Changing an antibody Fv against a DUF4160 domain protein

The target was a DUF4160 domain-containing protein from Pseudomonadota: MHKNLSIPTIHRFANMTIRVNVPDHRPPHVHVVMSDLRDAFVDLATLAMTSRTLRASDITDALIWIEANRAYATQIFTECNP

The starting Fv, numbered sequentially along each chain, was: VH: QVQLKQSDAELVKPGASVKISCKASGYTFTDYFMHWVKQKPEQGLDWIGYIYVGKDYTKYNEKFKDKVTLTADKSSSTASMHLNSLTSEDSAVYFCKRDQGGLDYWGQGTTLTVSS VL: DILMTQSHKFMSTSVGDRVSITCKASQDIYTLLAWYQQKPGRSPKVLIYSASTRYTGVPDRFTGSGSGTDFTLTISNVQSEDLTDYFCQQDFAPPYTFGVGTKLELK

The two are predicted to dock like this:
Amino acid sequence: MHKNLSIPTIHRFANMTIRVNVPDHRPPHVHVVMSDLRDAFVDLATLAMTSRTLRASDITDALIWIEANRAYATQIFTECNP
Amino acid sequence: QVQLKQSDAELVKPGASVKISCKASGYTFTDYFMHWVKQKPEQGLDWIGYIYVGKDYTKYNEKFKDKVTLTADKSSSTASMHLNSLTSEDSAVYFCKRDQGGLDYWGQGTTLTVSS
Amino acid sequence: DILMTQSHKFMSTSVGDRVSITCKASQDIYTLLAWYQQKPGRSPKVLIYSASTRYTGVPDRFTGSGSGTDFTLTISNVQSEDLTDYFCQQDFAPPYTFGVGTKLELK
């Protein structure tokens, strides 16, 4: 039996998705995943971005969406990772 | 080092318009949200809105949407707040701030006085 | 809009005391709350973000606690430089509203 790392997608763009990993650790954050699978972590309290491969300019539309939808993303993270 | 330098205090007449500016240095201006905050004397603080400079994307507190226009000039790394149809209720100290990434940076504040 | 209520506009204390300043949100904001200190004529300065995370360089005597709707800033061993204004702000949903503030005064 394989462990299922369910990954609710909370928003989609043409070239990237915003996801909440399940299970995941605190503090509350989301993942931005590009079509080529490069990714970034975005903290929901500070909007701090952490990525080995991406810069803020690569995910501008995601950062705008996350800021505007911080309440929704925080609710989803908390429900999925109590 | 990150610095936010605001324009000088303004004394203006009712009905006029004013521009308050915030010059940013020490970071990539286009990568961050720039927020604006109003503080009336002996009162609390009101969040006005922000501009995300890289996309020229703005969001306003509904309370200010007909009073305020936020802009940014990438070439001079300067964010500006335009206030129209000034009344005495607009007299306040106005701050620009950038707190993204868990790092807190505020401009020094710009005092606006609207007086006959 | 989310209303942030600081029930005491003024609080009296003495140097060396322990004081707690409260902030209540009109709805669940999880831990998305910051505490600011502001001295007269100065810009605000963050003390605590994410309800309990101390900002870099803030003395250990400042402690943030709470989640949901009820939040507390506790100052242990109050110093004379702590006798100033404190306010909370929710970072959960725009408009990002502030409490009206609590002025900490010498008894």

All structures and outcomes here are a structural model's predictions, unverified by measurement.

Given light aspartate 91 to asparagine, the model expected improved binding. Light Asn91 kept the backbone hydrogen bond to target Arg70 and added a bond to the backbone of target Ala45. An amide can donate to a carbonyl where a carboxylate cannot, which probably explained the gain. This design became the incumbent.

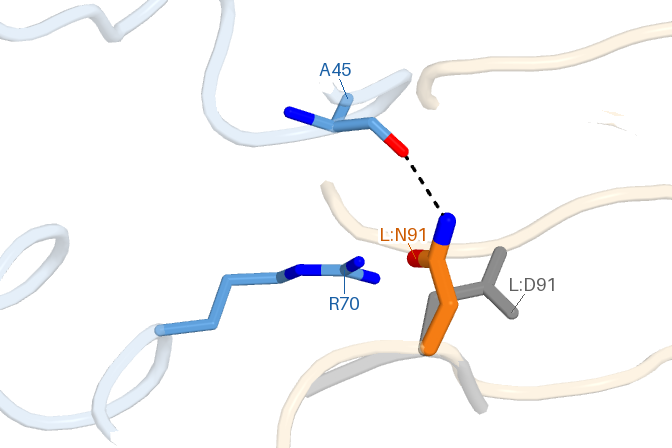
Light aspartate 91 to asparagine beside target Ala45 and Arg70, with the old side chain gray, the new one orange and the target blue. The close-ups each come from a single predicted structure, whose polar contacts are dashed; a bond that most other predictions lack is treated as absent in the text.

Carrying heavy tyrosine 52 to valine, aspartate 99 to asparagine and glycine 101 to glutamate, plus light alanine 93 to valine, the binder was predicted to attach less firmly. Heavy Val52 touched target Ile64 but no longer Thr60, and heavy Glu101 lacked glycine's backbone bond to target Thr46. Light Asn91's new bond also disappeared. New contacts from heavy Asp31 apparently did not compensate, and the incumbent stayed.

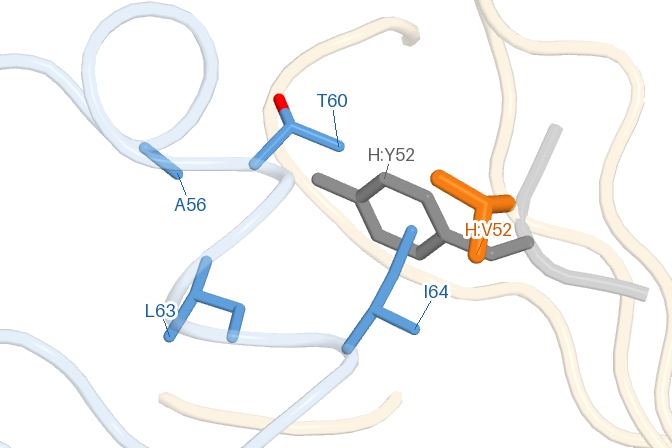
Heavy tyrosine 52 to valine, with target Ala56, Thr60, Leu63 and Ile64.

When heavy lysine 55 to isoleucine, aspartate 99 to leucine and glycine 102 to alanine came in with light asparagine 91 to threonine, the prediction was much looser binding. Heavy Ile55 still lay against target Thr60 and Ile64 but could not replace lysine's salt bridge to Asp61. Light Thr91 lost the bond to target Ala45, and light Phe92 lost its backbone bond to target Ala71. Any of these losses could have mattered, and the set was dropped.

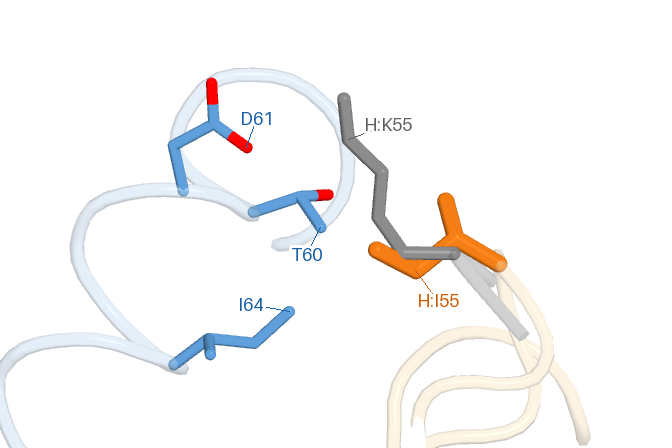
Heavy lysine 55 to isoleucine, with target Thr60, Asp61 and Ile64.

Given light leucine 32 to valine, the model expected diminished binding. Leucine had rested against target Ala45 and Arg70, whereas valine only grazed them, and light Asn91 lost its bond to Ala45. The shorter side chain seemingly underfilled this spot, so leucine stayed.

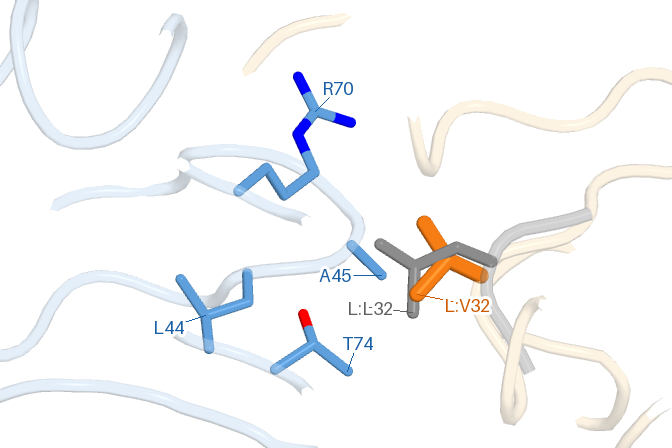
Light leucine 32 to valine, with target Leu44, Ala45, Arg70 and Thr74.

Carrying heavy tyrosine 52 to serine with light tyrosine 30 to leucine, phenylalanine 92 to valine and tyrosine 96 to tryptophan, the binder was predicted to attach far less firmly. The model could not place it reliably, leaving no new contacts to interpret. The four original rings had covered target Thr60, Ile64, Glu67, Ala71, Thr74 and Thr78, so replacing them together may have disturbed too much surface. None of these changes was kept.

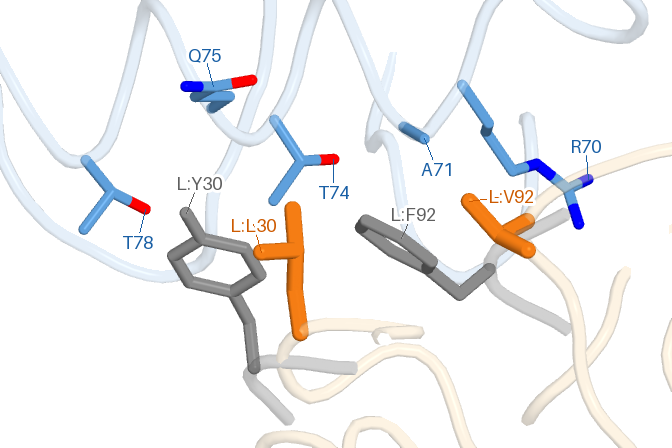
Light tyrosine 30 to leucine and phenylalanine 92 to valine, with target Arg70, Ala71, Thr74, Gln75 and Thr78.

With heavy tyrosine 52 to phenylalanine, valine 53 to proline and tyrosine 57 to valine introduced alongside light phenylalanine 92 to tyrosine, the model showed tighter binding. Heavy Phe52 still covered target Thr60 and Ile64, heavy Val57 still met Ile64, and heavy Pro53 made no lasting contact. Light Tyr92 stayed against target Ala71 and Thr74, though without the backbone bond. Heavy Phe33 gained contact with target Leu63 and Ile64, suggesting a snugger hydrophobic fit. No single change could be credited, and all four entered the incumbent.

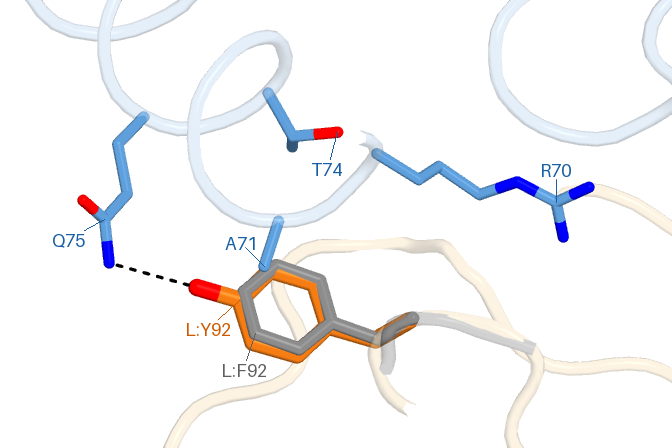
Light phenylalanine 92 to tyrosine, with target Arg70, Ala71, Thr74 and Gln75.

Given light proline 94 to alanine, the model expected essentially unaltered binding. Neither residue consistently touched the target, and the loop apparently tolerated losing the proline ring. The incumbent was retained.

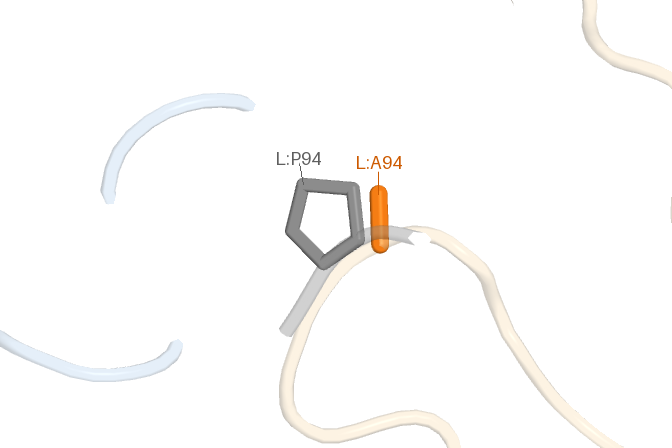
Light proline 94 to alanine, with no target residue near enough to draw.

Carrying heavy glutamine 100 to glutamate and light tyrosine 30 to glutamine, the binder was predicted to attach much less firmly. Heavy Glu100 contacted target Ala48 instead of Leu47, putting a charge beside nonpolar residues. Light Gln30 formed hydrogen bonds to target Thr78 and the backbone of Gln75, but lost tyrosine's packing against Thr78, while light Tyr92 slipped off target Thr74. Extra hydrogen bonds did not rescue the pair, which was discarded.

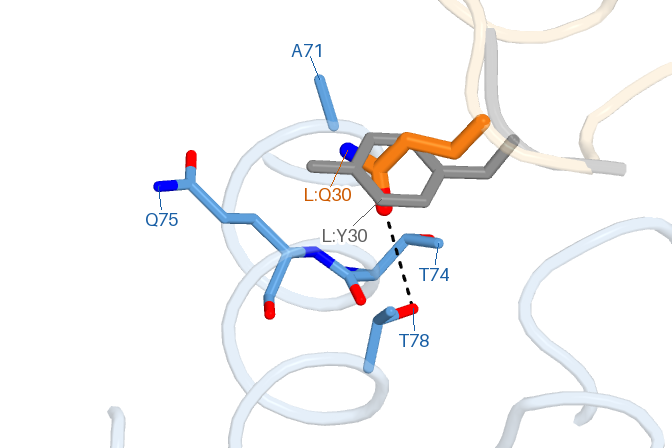
Light tyrosine 30 to glutamine, with target Ala71, Thr74, Gln75 and Thr78.

When heavy leucine 103 to lysine was introduced, predicted binding held roughly steady. Neither side chain engaged the target, which probably explained why the added charge mattered little. The incumbent kept its leucine.

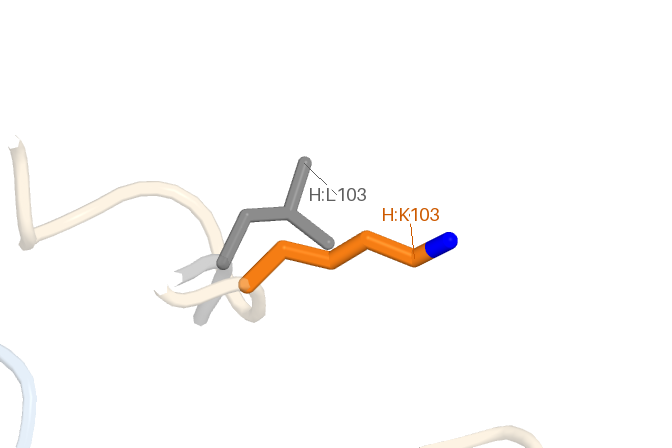
Heavy leucine 103 to lysine, with no target residue within drawing range.

Given heavy glutamine 100 to tyrosine, glycine 101 to asparagine and glycine 102 to leucine, plus light tyrosine 92 to asparagine, the model expected greatly diminished binding. Heavy Tyr100 reached target Ala48 as well as Leu47, but heavy Asn101 only brushed the target and Leu102 made no stable contact. Light Asn92 recovered the backbone bond to target Ala71 while losing Thr74. The heavy loop may have needed its small, flexible glycines, although this step could not isolate that. The incumbent stood.

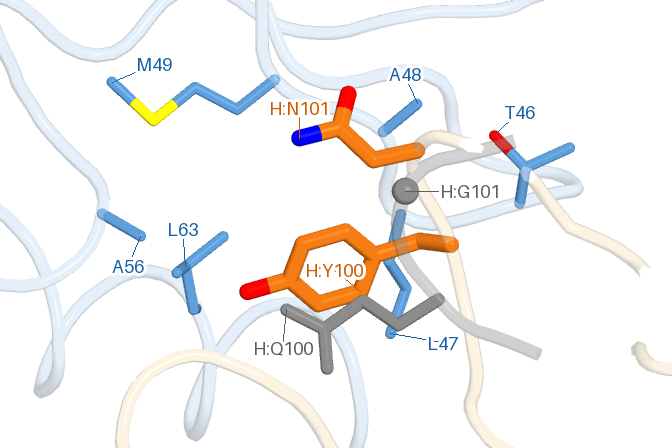
Heavy glutamine 100 to tyrosine and glycine 101 to asparagine, with target Thr46, Leu47, Ala48 and Met49.

Carrying heavy phenylalanine 33 to methionine and glycine 101 to asparagine, the binder was predicted to attach far less firmly. Phenylalanine had spanned target Leu47, Leu63, Ile64 and Glu67, while methionine kept only Leu47 and Glu67. Heavy Asn101 gained contact with target Ala48 and a bond to the backbone of Met49. Losing the broad ring was a plausible cause, but the glycine change could also have contributed. Both were dropped.

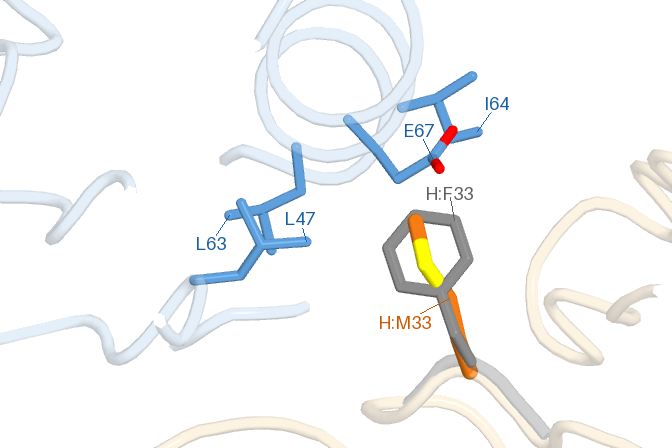
Heavy phenylalanine 33 to methionine, with target Leu47, Leu63, Ile64 and Glu67.

With heavy aspartate 99 to proline and aspartate 104 to glutamate introduced, the model showed tighter binding. Heavy position 99 only grazed target Thr46 before and after, and heavy position 104 stayed out of regular contact, so the contacts did not explain the result. Proline might have stiffened the loop in a useful shape. Both changes joined the incumbent.

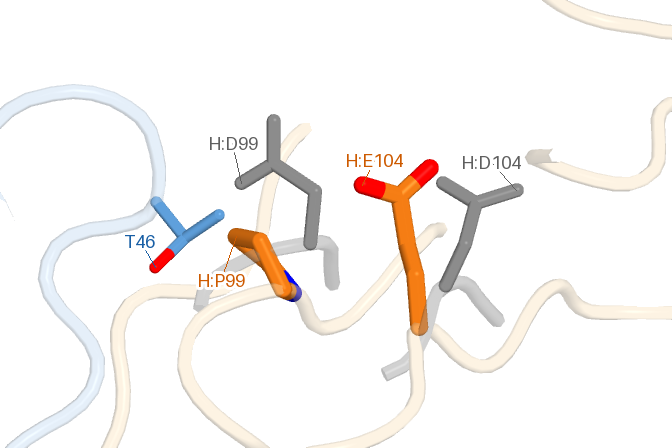
Heavy aspartate 99 to proline and aspartate 104 to glutamate, with target Thr46.

Given light tyrosine 96 to serine, the model expected diminished binding. Tyrosine had hydrogen bonded to target Glu67, and serine, despite its own hydroxyl, was presumably too short to do so. Light Leu32 also lost contact with target Ala45. Tyrosine was retained.

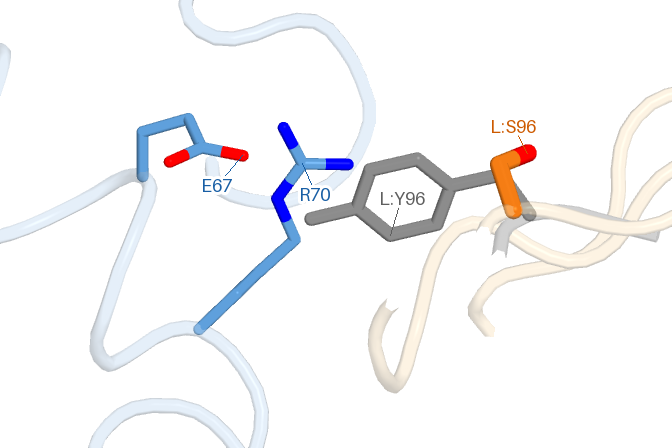
Light tyrosine 96 to serine, with target Glu67 and Arg70.

Carrying heavy aspartate 31 to isoleucine and light tyrosine 92 to leucine, the binder was predicted to attach about as firmly. Heavy Ile31 kept target Ser57 and traded Ala56 for Thr60. Light Leu92 covered target Ala71 and Thr74 but lacked the hydrogen bond tyrosine now made to Gln75. Light Tyr96 gained packing against target Glu67, while heavy Lys59 lost a salt bridge to it and heavy Gln100 lost a backbone bond to target Thr46. Gains and losses may have balanced, and the incumbent remained.

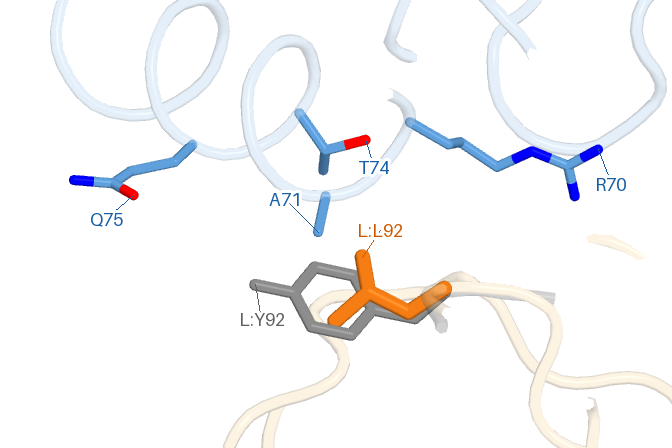
Light tyrosine 92 to leucine, with target Arg70, Ala71, Thr74 and Gln75.

When heavy proline 99 to serine and light tyrosine 30 to serine were introduced, the prediction was much looser binding. Light Tyr30 had lain across target Thr74, Gln75 and Thr78, whereas serine scarcely reached that helix. Heavy Ser99 grazed target Thr46 as proline had. Lost packing, a floppier loop or both could have been responsible, and neither change was kept.

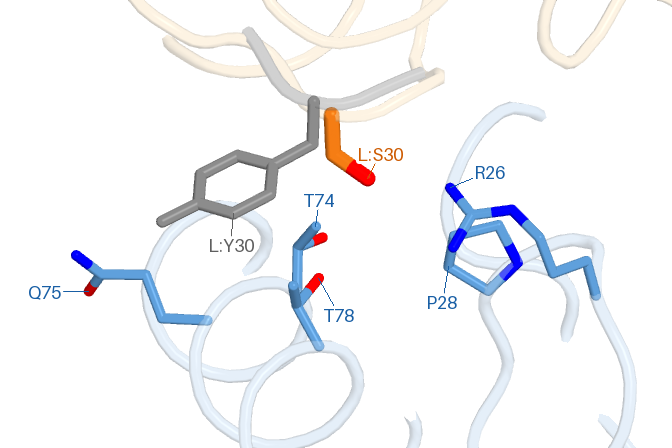
Light tyrosine 30 to serine, with target Pro28, Thr74, Gln75 and Thr78.

The best design overall combined heavy Phe52, Pro53, Val57, Pro99 and Glu104 with light Asn91 and Tyr92. It had a confidently modelled interface and was predicted to bind far better than the start: VH: QVQLKQSDAELVKPGASVKISCKASGYTFTDYFMHWVKQKPEQGLDWIGYIFPGKDVTKYNEKFKDKVTLTADKSSSTASMHLNSLTSEDSAVYFCKRPQGGLEYWGQGTTLTVSS VL: DILMTQSHKFMSTSVGDRVSITCKASQDIYTLLAWYQQKPGRSPKVLIYSASTRYTGVPDRFTGSGSGTDFTLTISNVQSEDLTDYFCQQNYAPPYTFGVGTKLELK

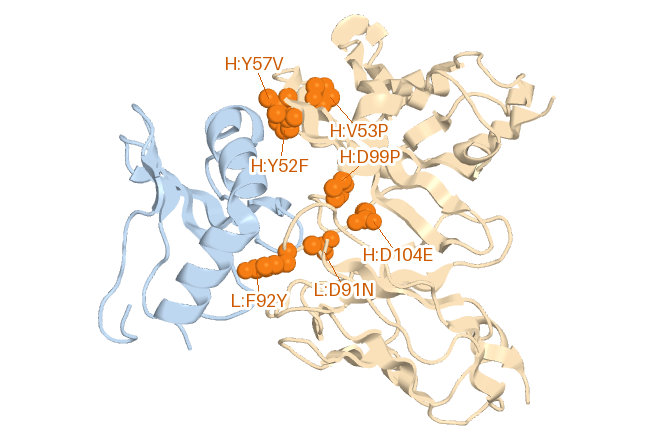
The whole final complex, with the target pale blue, the binder pale orange and side chains differing from the start as orange spheres.

For this target, the predictions favored broad side chains over the helical surface: aromatic heavy Phe33 and Phe52 on the patch formed by target Leu47, Thr60, Leu63 and Ile64, and light Tyr30 across target Thr74, Gln75 and Thr78. Light position 92 appeared to accept an aromatic or leucine against target Ala71 and Thr74. Near target Ala45 and Arg70, the model preferred light Leu32 to valine and neutral light Asn91 to aspartate.

The favored design also gave the target's acidic residues partners: heavy Lys55 for Asp61, and heavy Tyr50, heavy Lys59 and light Tyr96 for Glu67. Beside target Thr46 and Leu47 it kept heavy Gln100 between Pro99 and two glycines. The predictions argued against shortening light Leu32 or Tyr96. Less certainly, since these changes only came in groups, they also argued against replacing light Tyr30 or heavy Phe33, removing the charge of heavy Lys55, or enlarging those glycines.